Scientist: The starting design is a 67-residue minibinder against peptidyl-prolyl cis-trans isomerase C from Pseudomonas alcaligenes.

The target sequence is MPKAMARHILVKTEAEAAALKKRIAAGEAFDVLAKKYSTCPSGKKGGDLGEVRPGQMVRAVDQVIFKKPLREVHGPVKTQFGYHLIQVFYRE

The binder starts as QINFDLNDPEKIYEEMGKLFDLVEEKTGKNKYAKAFGFFTALTDPDISEEERKAKLKELEEYIKELQ

This is the structural model for those sequences.
Amino acid sequence: MPKAMARHILVKTEAEAAALKKRIAAGEAFDVLAKKYSTCPSGKKGGDLGEVRPGQMVRAVDQVIFKKPLREVHGPVKTQFGYHLIQVFYRE
Amino acid sequence: QINFDLNDPEKIYEEMGKLFDLVEEKTGKNKYAKAFGFFTALTDPDISEEERKAKLKELEEYIKELQ
């Protein structure tokens, strides 16, 4: 069974997510921005989701975690919770 | 103690936070994806009442296993 290690930032609007993605690309720390802006409770831990297995997350996020290149910041990804920025550190 | 009235978005995040805290307290680890998955399913606008009841029961069993 494949597994991954990932983190995310969840915000309410696409514009907020896009702005944060640009700030991360400019060198701001993902975990700091997650603590400040993420609406998900995982934001208090820098957006850390820990170990993720297929099917545990909402489909749109799951597909990023298990299909997209590692270490890049992906998104904005829309879900019923808002817009996600997602980074995957490890995938087997 | 977790309330699953999922029509209130702010309440959803509050309850999710309680479950995340419980998982970290009982396991010592950030294993939030499974807990997040329960809230994802329960807030799915297309979920049937039967599926919702079954998922709530699974979540209650998961919480019992943690404690």
């Amino acid at each position: 069974m494949p597994k991954a290690m990932a983190r995310h930032i969840l915000v309410k609007t696409e514009a907020e997510a896009a702005a944060l993605k640009k700030r991360i690309a400019a060198g701001e720390a993902f975990d700091v921005l997650a603590k400040k802006y993420s609406t998900c409770p995982s934001g208090k831990k820098g957006g850390d989701l820990g170990e993720v297995r297929p099917g545990q997350m909402v489909r749109a996020v799951d597909q990023v975690i298990f299909k997209k290149p590692l270490r890049e910041v992906h998104g904005p990804v829309k879900t019923q919770f808002g817009y996600h920025l997602i980074q995957v550190f490890y995938r087997e | 103690q977790i309330n699953f009235d999922l029509n209130d978005p702010e309440k959803i995040y509050e309850e999710m936070g309680k479950l995340f805290d419980l998982v970290e307290e009982k396991t010592g680890k950030n294993k939030y994806a499974k807990a997040f998955g329960f809230f994802t399913a329960l807030t799915d606008p297309d979920i049937s009442e039967e599926e919702r009841k079954a998922k709530l029961k699974e979540l209650e069993e998961y919480i019992k296993e943690l404690q």

How does it sit on the target?

Colleague: All the structures and binding outcomes here are computed, not measured. Two binder helices form the interface. On the first, Tyr13 lies against target Leu10, Thr39 and Phe81, Met16 and Phe20 meet target Pro41, and Glu24 forms a salt bridge with target Lys45. In the connecting loop, Asn30 hydrogen-bonds to target Asp48. On the second helix, Phe36 rests against target Cys40, Met57 and Phe81, while Thr40 and Thr43 hydrogen-bond to target Gln80. Residues are the binder's unless we assign them to the target, and each design is built on the best so far, the incumbent.

Scientist: Do Ile12 to Leu, Asn30 to Glu, Phe36 to Ile and Phe39 to Tyr raise binding?

Colleague: They don't; they lower predicted binding sharply. No reliable bound arrangement emerges, so the new contacts are unknown. Glu30 may be repelled by target Asp48, and Ile36 may fill less space than the ring it replaces. The starting design stays.

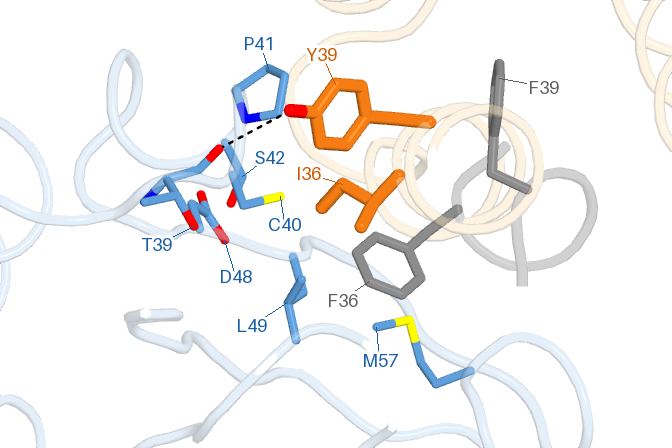
Phe36 to Ile and Phe39 to Tyr with target Cys40 and Met57, showing old side chains in gray, new ones in orange and target residues in blue. These views use one predicted model apiece and draw its polar contacts as dashes; the discussion ignores those that don't recur across predictions.

Scientist: Do Pro9 to Leu, Thr40 to Leu and Ala41 to Lys favour or disfavour binding?

Colleague: They strongly favour it in the prediction. Leu9, on the first helix, reaches target Phe81, where proline had no lasting contact. Leu40 trades target Val58 for Met57, Thr79 and Phe81, and Lys41 adds a hydrogen bond to the backbone of target Gly55. Gly37 loses its backbone bond to target Gln56, but burying more nonpolar surface plausibly outweighs that. No single mutation can take the credit, and all three carry forward in the new incumbent.

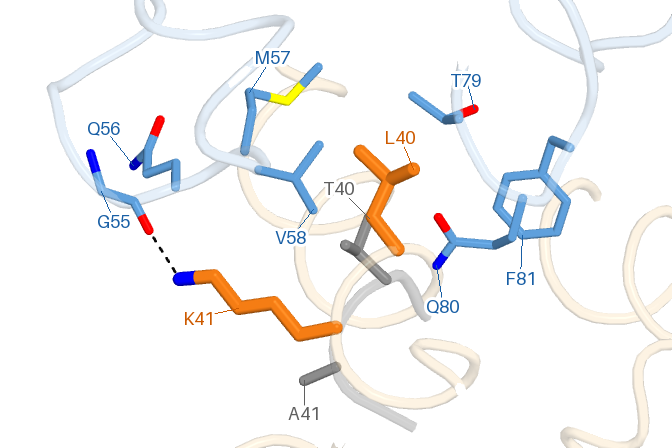
Thr40 to Leu and Ala41 to Lys, with target Gly55, Met57, Thr79 and Phe81.

Scientist: How do Tyr13 to Met, Phe39 to Met and Thr43 to Val affect the bound state?

Colleague: It is predicted to be destabilised, so the incumbent stays. Met13 keeps target Phe81 but loses Leu10 and Thr39. Met39 still meets target Phe81, and Val43 touches target Gln80 without threonine's hydrogen bond. Losing the broad ring at position 13 may be part of the cost.

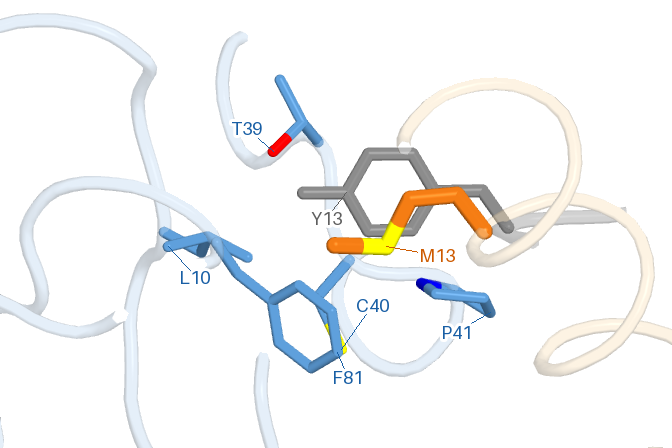
Tyr13 to Met, with target Leu10, Thr39 and Phe81.

Scientist: Does binding rise with Phe20 to Leu, Ala33 to Gln, Leu40 to Ile and Asp44 to Glu?

Colleague: It doesn't; predicted binding falls steeply, and the binder has no dependable placement. In the incumbent, Ala33 sits close against target Val52 and shares a backbone hydrogen bond with target Leu49, so glutamine may not fit. Leu20 may also cover target Pro41 less well.

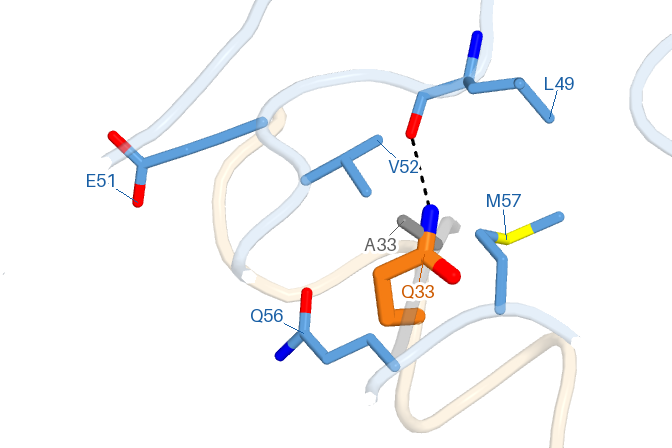
Ala33 to Gln, with target Leu49 and Val52.

Scientist: Is binding favoured by Glu24 to Asp, Phe36 to Gln, Phe39 to Trp and Asp44 to Trp?

Colleague: It is heavily disfavoured in the model, and the complex is too uncertain to read. The incumbent's Phe36 nestles among target His8, Cys40, Met57, Phe81 and His84. A polar amide is probably a poor substitute among those rings and sulfur-containing side chains.

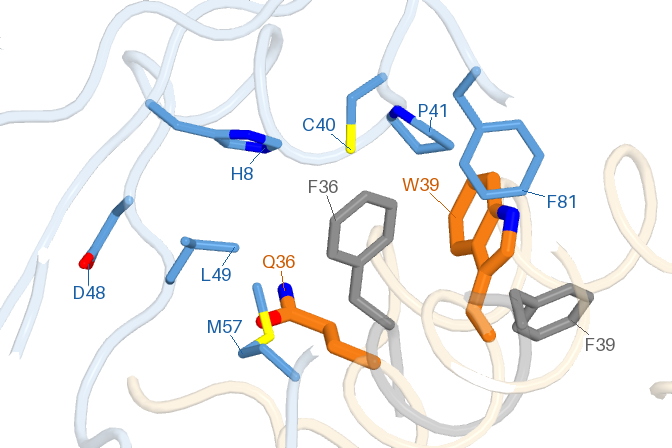
Phe36 to Gln and Phe39 to Trp, laid onto the incumbent's pose, with target His8, Met57 and Phe81.

Scientist: What happens to the bound state with Tyr13 to His, Met16 to Phe and Lys31 to Met?

Colleague: The prediction has it greatly destabilised. His13 bonds to the backbone of target Thr39 but gives up target Leu10 and Phe81. Phe16 loses methionine's hold on target Pro41 and Phe81, and Met31, in the loop, finds no lasting partner. The first helix seems to lose important nonpolar packing.

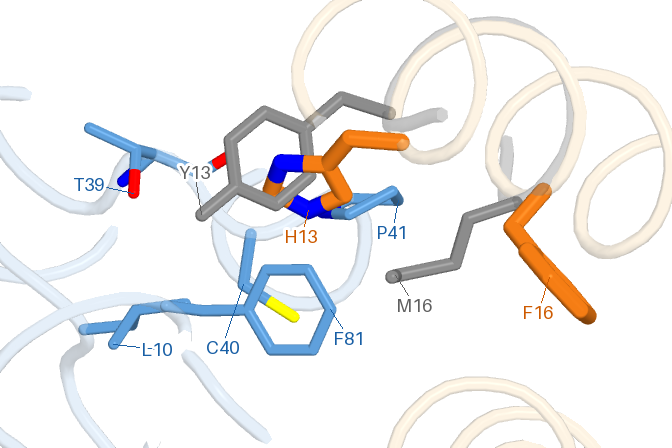
Tyr13 to His and Met16 to Phe, with target Leu10, Thr39, Pro41 and Phe81.

Scientist: Would Ile12 to Glu, Tyr13 to Val and Ala33 to Glu raise binding?

Colleague: No, expected binding is far lower, with no trustworthy structure to inspect. Ile12 touches target Phe81 in the incumbent, and Ala33 touches target Val52. Both glutamates could therefore put charge against nonpolar surface, while valine removes the ring at position 13.

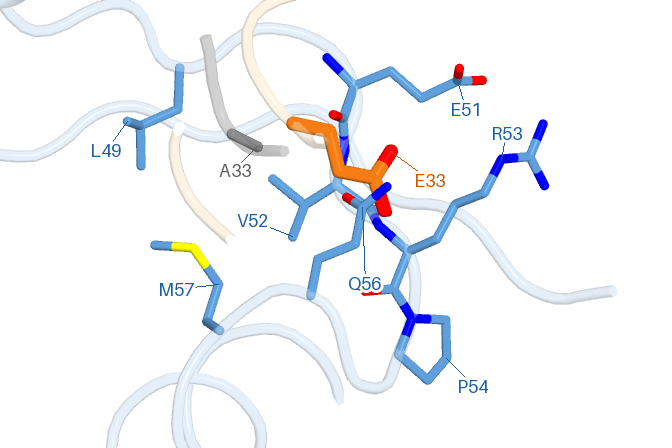
Ala33 to Glu, overlaid on the incumbent's pose, with target Leu49, Glu51 and Val52.

Scientist: Do Met16 to Glu, Asn30 to Gln and Tyr32 to Phe work for or against binding?

Colleague: Strongly against, by prediction, and the binder's position is unresolved. Glu16 would bring charge to target Pro41 and Phe81, where methionine lies. The longer Gln30 might also disturb the loop's hydrogen bonds to target Asp48 and Gly50.

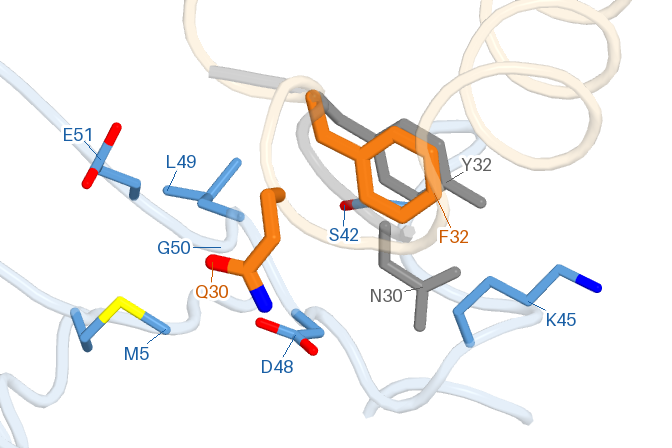
Tyr32 to Phe and Asn30 to Gln, with target Lys45, Asp48 and Gly50.

Scientist: How would you characterise the bound state after Met16 to Tyr, Asp21 to Ala, Phe36 to Met and Lys41 to Arg?

Colleague: It is computed to be much less stable, and no clear docking emerges. Asp21 has no regular target partner to lose, so I suspect the changed shapes at positions 16 and 36, which both meet target Phe81 in the incumbent.

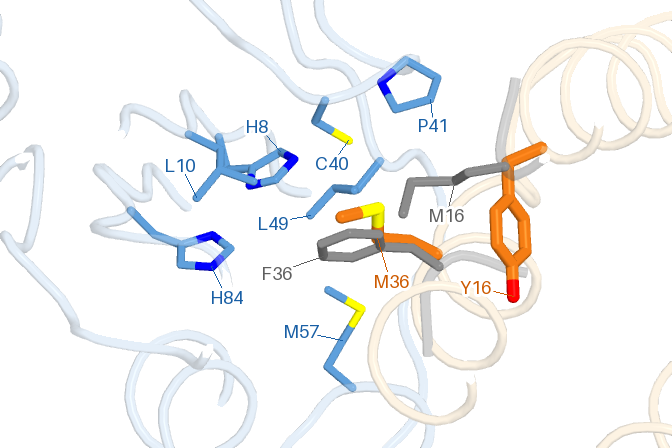
Phe36 to Met and Met16 to Tyr, with target His8, Pro41, Met57 and His84.

Scientist: Is binding raised by Leu6 to Ile, Tyr13 to Lys, Phe20 to Tyr and Ala33 to Gln?

Colleague: It isn't; modelled binding drops a long way, and the new contacts can't be trusted. Lys13 would put a charge beside target Leu10 and Phe81, and Gln33 again risks crowding target Val52.

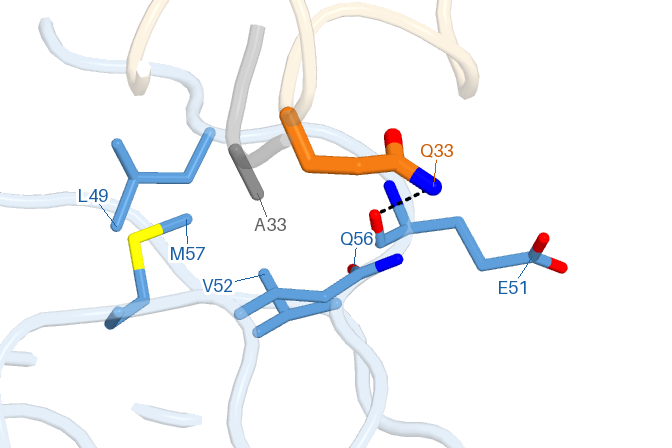
Ala33 to Gln, with target Leu49, Val52 and Met57.

Scientist: Do Glu24 to Met, Tyr32 to Leu, Phe39 to Ala and Leu40 to Glu favour binding?

Colleague: They are predicted to disfavour it severely, leaving no convincing complex. Phe39 and Leu40 both cover target Phe81 in the incumbent. Shortening one and charging the other plausibly undoes that patch, since burying a carboxylate means stripping away its water.

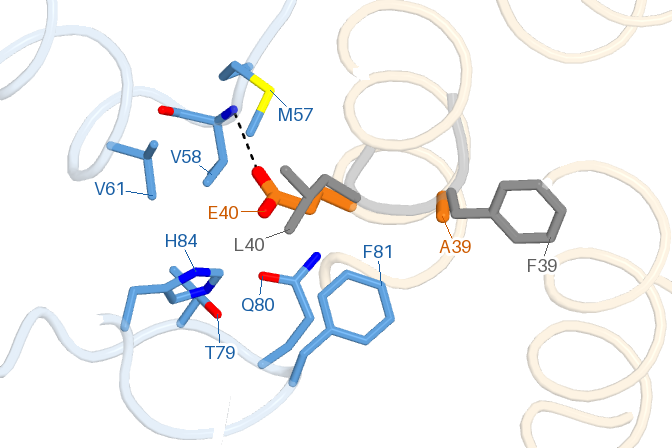
Leu40 to Glu and Phe39 to Ala, with target Met57, Thr79 and Phe81.

Scientist: What is the impact on the bound state of Tyr13 to Glu, Asp21 to Ala, Lys34 to Phe and Phe36 to Tyr?

Colleague: It is greatly destabilised in the model, and its geometry is uncertain. Glu13 replaces a well-packed ring with a charge. The pocket around Phe36 may also lack room for a hydroxyl, though this design can't separate those effects.

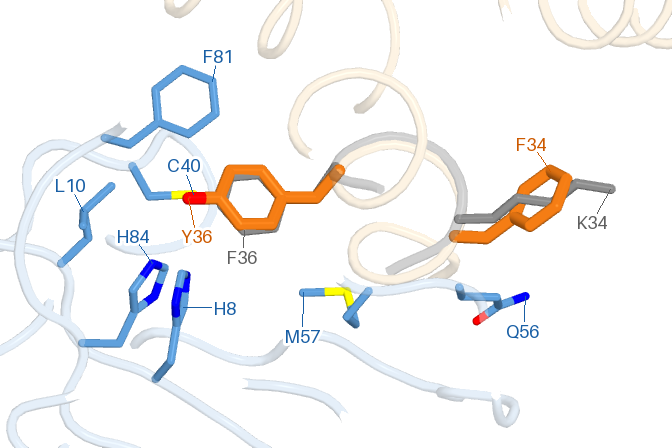
Phe36 to Tyr and Lys34 to Phe, with target His8, Gln56, Met57 and His84.

Scientist: Do Leu6 to Gln, Phe20 to Asn and Phe36 to Val increase binding?

Colleague: They don't; predicted binding is far weaker. Val36 keeps only target Met57 from the pocket that phenylalanine fills. Asn20 leaves target Cys40, Pro41 and Ser42 and merely grazes target Lys45, while Gln6 lets go of target Gln80 and Phe81. Smaller or more polar side chains apparently leave these surfaces uncovered.

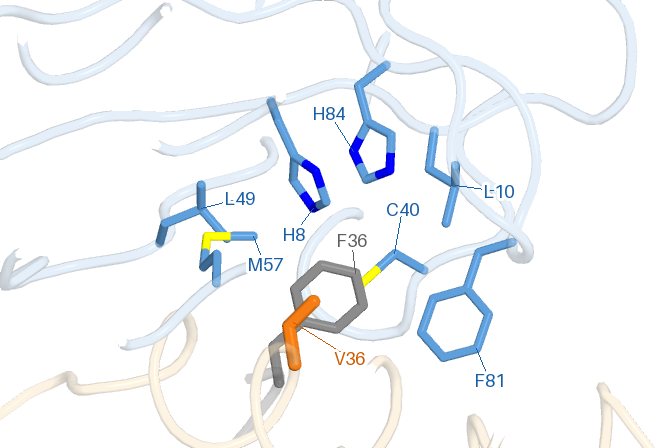
Phe36 to Val, with target His8, Cys40, Met57, Phe81 and His84.

Scientist: Is binding favoured or disfavoured by Glu24 to Tyr, Tyr32 to Ala and Asp44 to Asn?

Colleague: Disfavoured, the prediction says. Tyr24 cannot form the salt bridge to target Lys45. Ala32, early in the second helix, keeps its backbone bond to target Leu49 but loses target Ser42 and Lys45. Asn44 only brushes target Gln80, as aspartate does. Thinner coverage around that lysine may explain the decline.

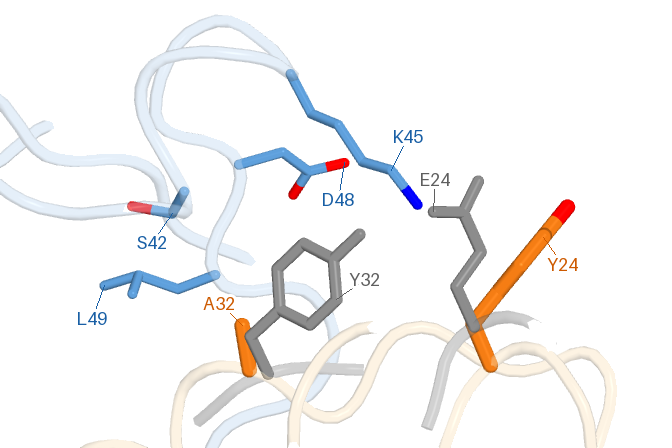
Tyr32 to Ala and Glu24 to Tyr, with target Ser42, Lys45 and Leu49.

Scientist: How does the bound state respond to Leu6 to Ala, Glu24 to Gln and Leu40 to Trp?

Colleague: It is expected to be far less stable, and the binder can't be placed with confidence. Tryptophan may be too bulky for leucine's place among target Met57, Thr79 and Phe81, although the other mutations could contribute.

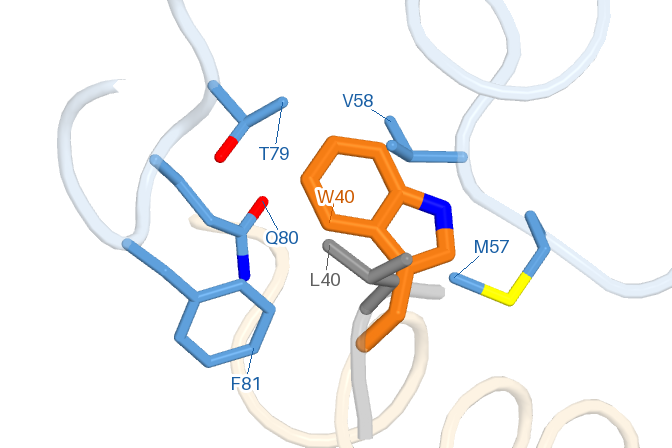
Leu40 to Trp, with target Met57, Thr79 and Phe81.

Scientist: Does binding go up with Asp21 to Met, Tyr32 to Lys and Leu40 to Lys?

Colleague: No, computed binding goes down sharply, without a credible bound structure. Lys40 would carry a charge into the largely nonpolar site by target Met57 and Phe81, and Lys32 may not reproduce tyrosine's packing.

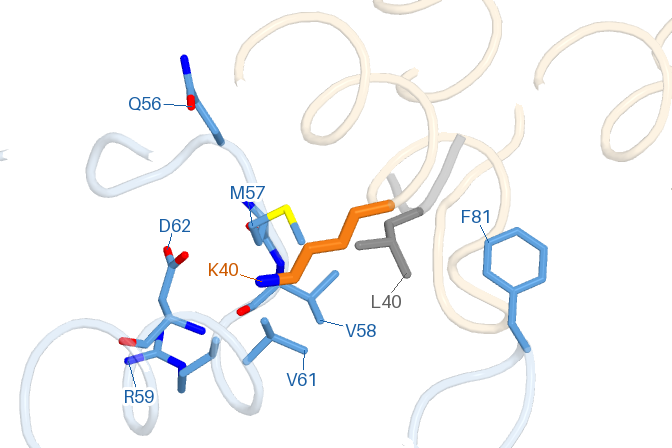
Leu40 to Lys, superimposed on the incumbent's pose, with target Met57, Val58, Arg59 and Phe81.

Scientist: Do Ile12 to Val, Gly37 to Ala, Phe39 to Ala and Leu40 to Met favour or disfavour binding?

Colleague: They strongly disfavour predicted binding. Met40 still meets target Thr79 and Phe81, and Ala37 settles against target Gln56. However, Val12 loses target Phe81, Ala39 hardly reaches it, and the unchanged Met16 comes away from target Pro41 and Phe81. The nonpolar cluster around that target ring seems to loosen.

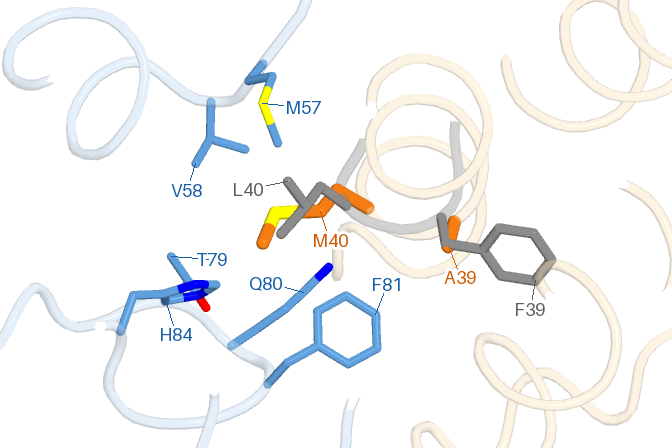
Leu40 to Met and Phe39 to Ala, with target Val58, Thr79 and Phe81.

Scientist: What do Phe20 to Lys, Asn30 to Asp, Lys34 to Tyr and Leu40 to Ile do to the bound state?

Colleague: They are predicted to destabilise it greatly, leaving no reliable contacts to compare. Lys20 removes the ring lying on target Pro41, and Asp30 would face the like charge of target Asp48. Either could matter, as could isoleucine's different branching.

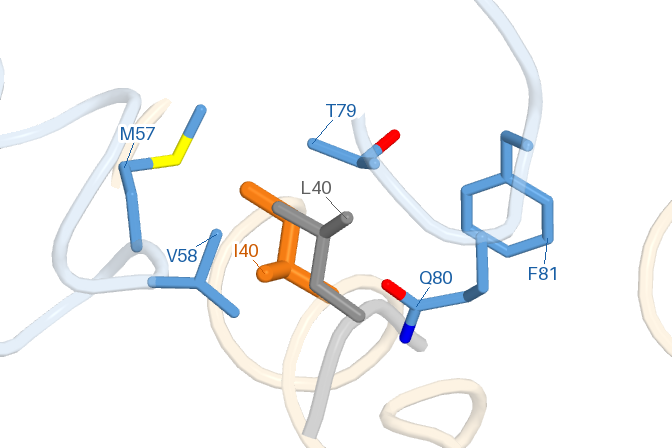
Leu40 to Ile, laid onto the incumbent's pose, with target Met57, Thr79 and Phe81.

Scientist: Do Leu6 to Lys, Tyr13 to Phe, Tyr32 to Arg and Thr43 to Val raise binding?

Colleague: They do raise predicted binding, and all four carry forward. Phe13 keeps target Leu10 and Phe81 while exchanging target Thr39 for Pro41. Arg32 retains tyrosine's contacts, adds packing against target Leu49 and hydrogen-bonds to the backbone of target Asp48. Val43 stays on target Gln80 and Phe81 without threonine's hydrogen bond. Lys6 loses its target contacts, and Glu24 loses its salt bridge. Arginine's long stem and hydrogen-bonding tip may help offset those losses, but no mutation is isolated.

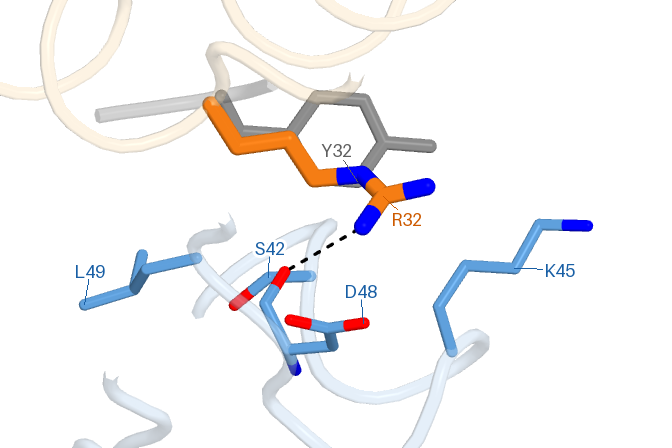
Tyr32 to Arg, with target Ser42, Lys45, Asp48 and Leu49.

Scientist: Which design is best overall?

Colleague: That one, which is predicted to bind far better than the start. It combines Leu6 to Lys, Pro9 to Leu, Tyr13 to Phe, Tyr32 to Arg, Thr40 to Leu, Ala41 to Lys and Thr43 to Val.

Its sequence is QINFDKNDLEKIFEEMGKLFDLVEEKTGKNKRAKAFGFFLKLVDPDISEEERKAKLKELEEYIKELQ

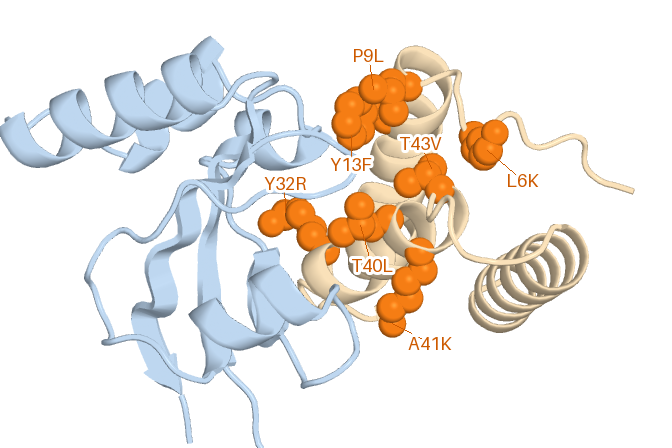
The whole final complex, with the target in pale blue, the binder in pale orange and side chains that differ from the start as orange spheres.

Scientist: So what does this target want from a binder?

Colleague: The mutations come in groups, so preferences at single positions are inferences. The predictions favour a nonpolar cluster around target Phe81, supplied by Leu9, Ile12, Phe13, Met16, Phe36, Phe39, Leu40 and Val43. They favour phenylalanine at 36, in the pocket lined by target His8, Met57 and His84, and at 20, over target Pro41. Position 13 suits phenylalanine or tyrosine, which both reach target Leu10. Position 40 suits leucine, and position 33 a small alanine.

Around that core, they favour hydrogen bonds from Asn30 and Arg32 to target Asp48 and from Lys41 to target Gly55, along with backbone pairing to target Leu49. The salt bridge to target Lys45 appears dispensable.

The predictions argue against charge in the nonpolar core, an acid at 30, longer side chains at 33 and trimming the rings at 20, 36 or 39. Shape seems to matter as well as greasiness, since even designs with tyrosine at 36, or isoleucine or methionine at 40, are predicted to bind far less well.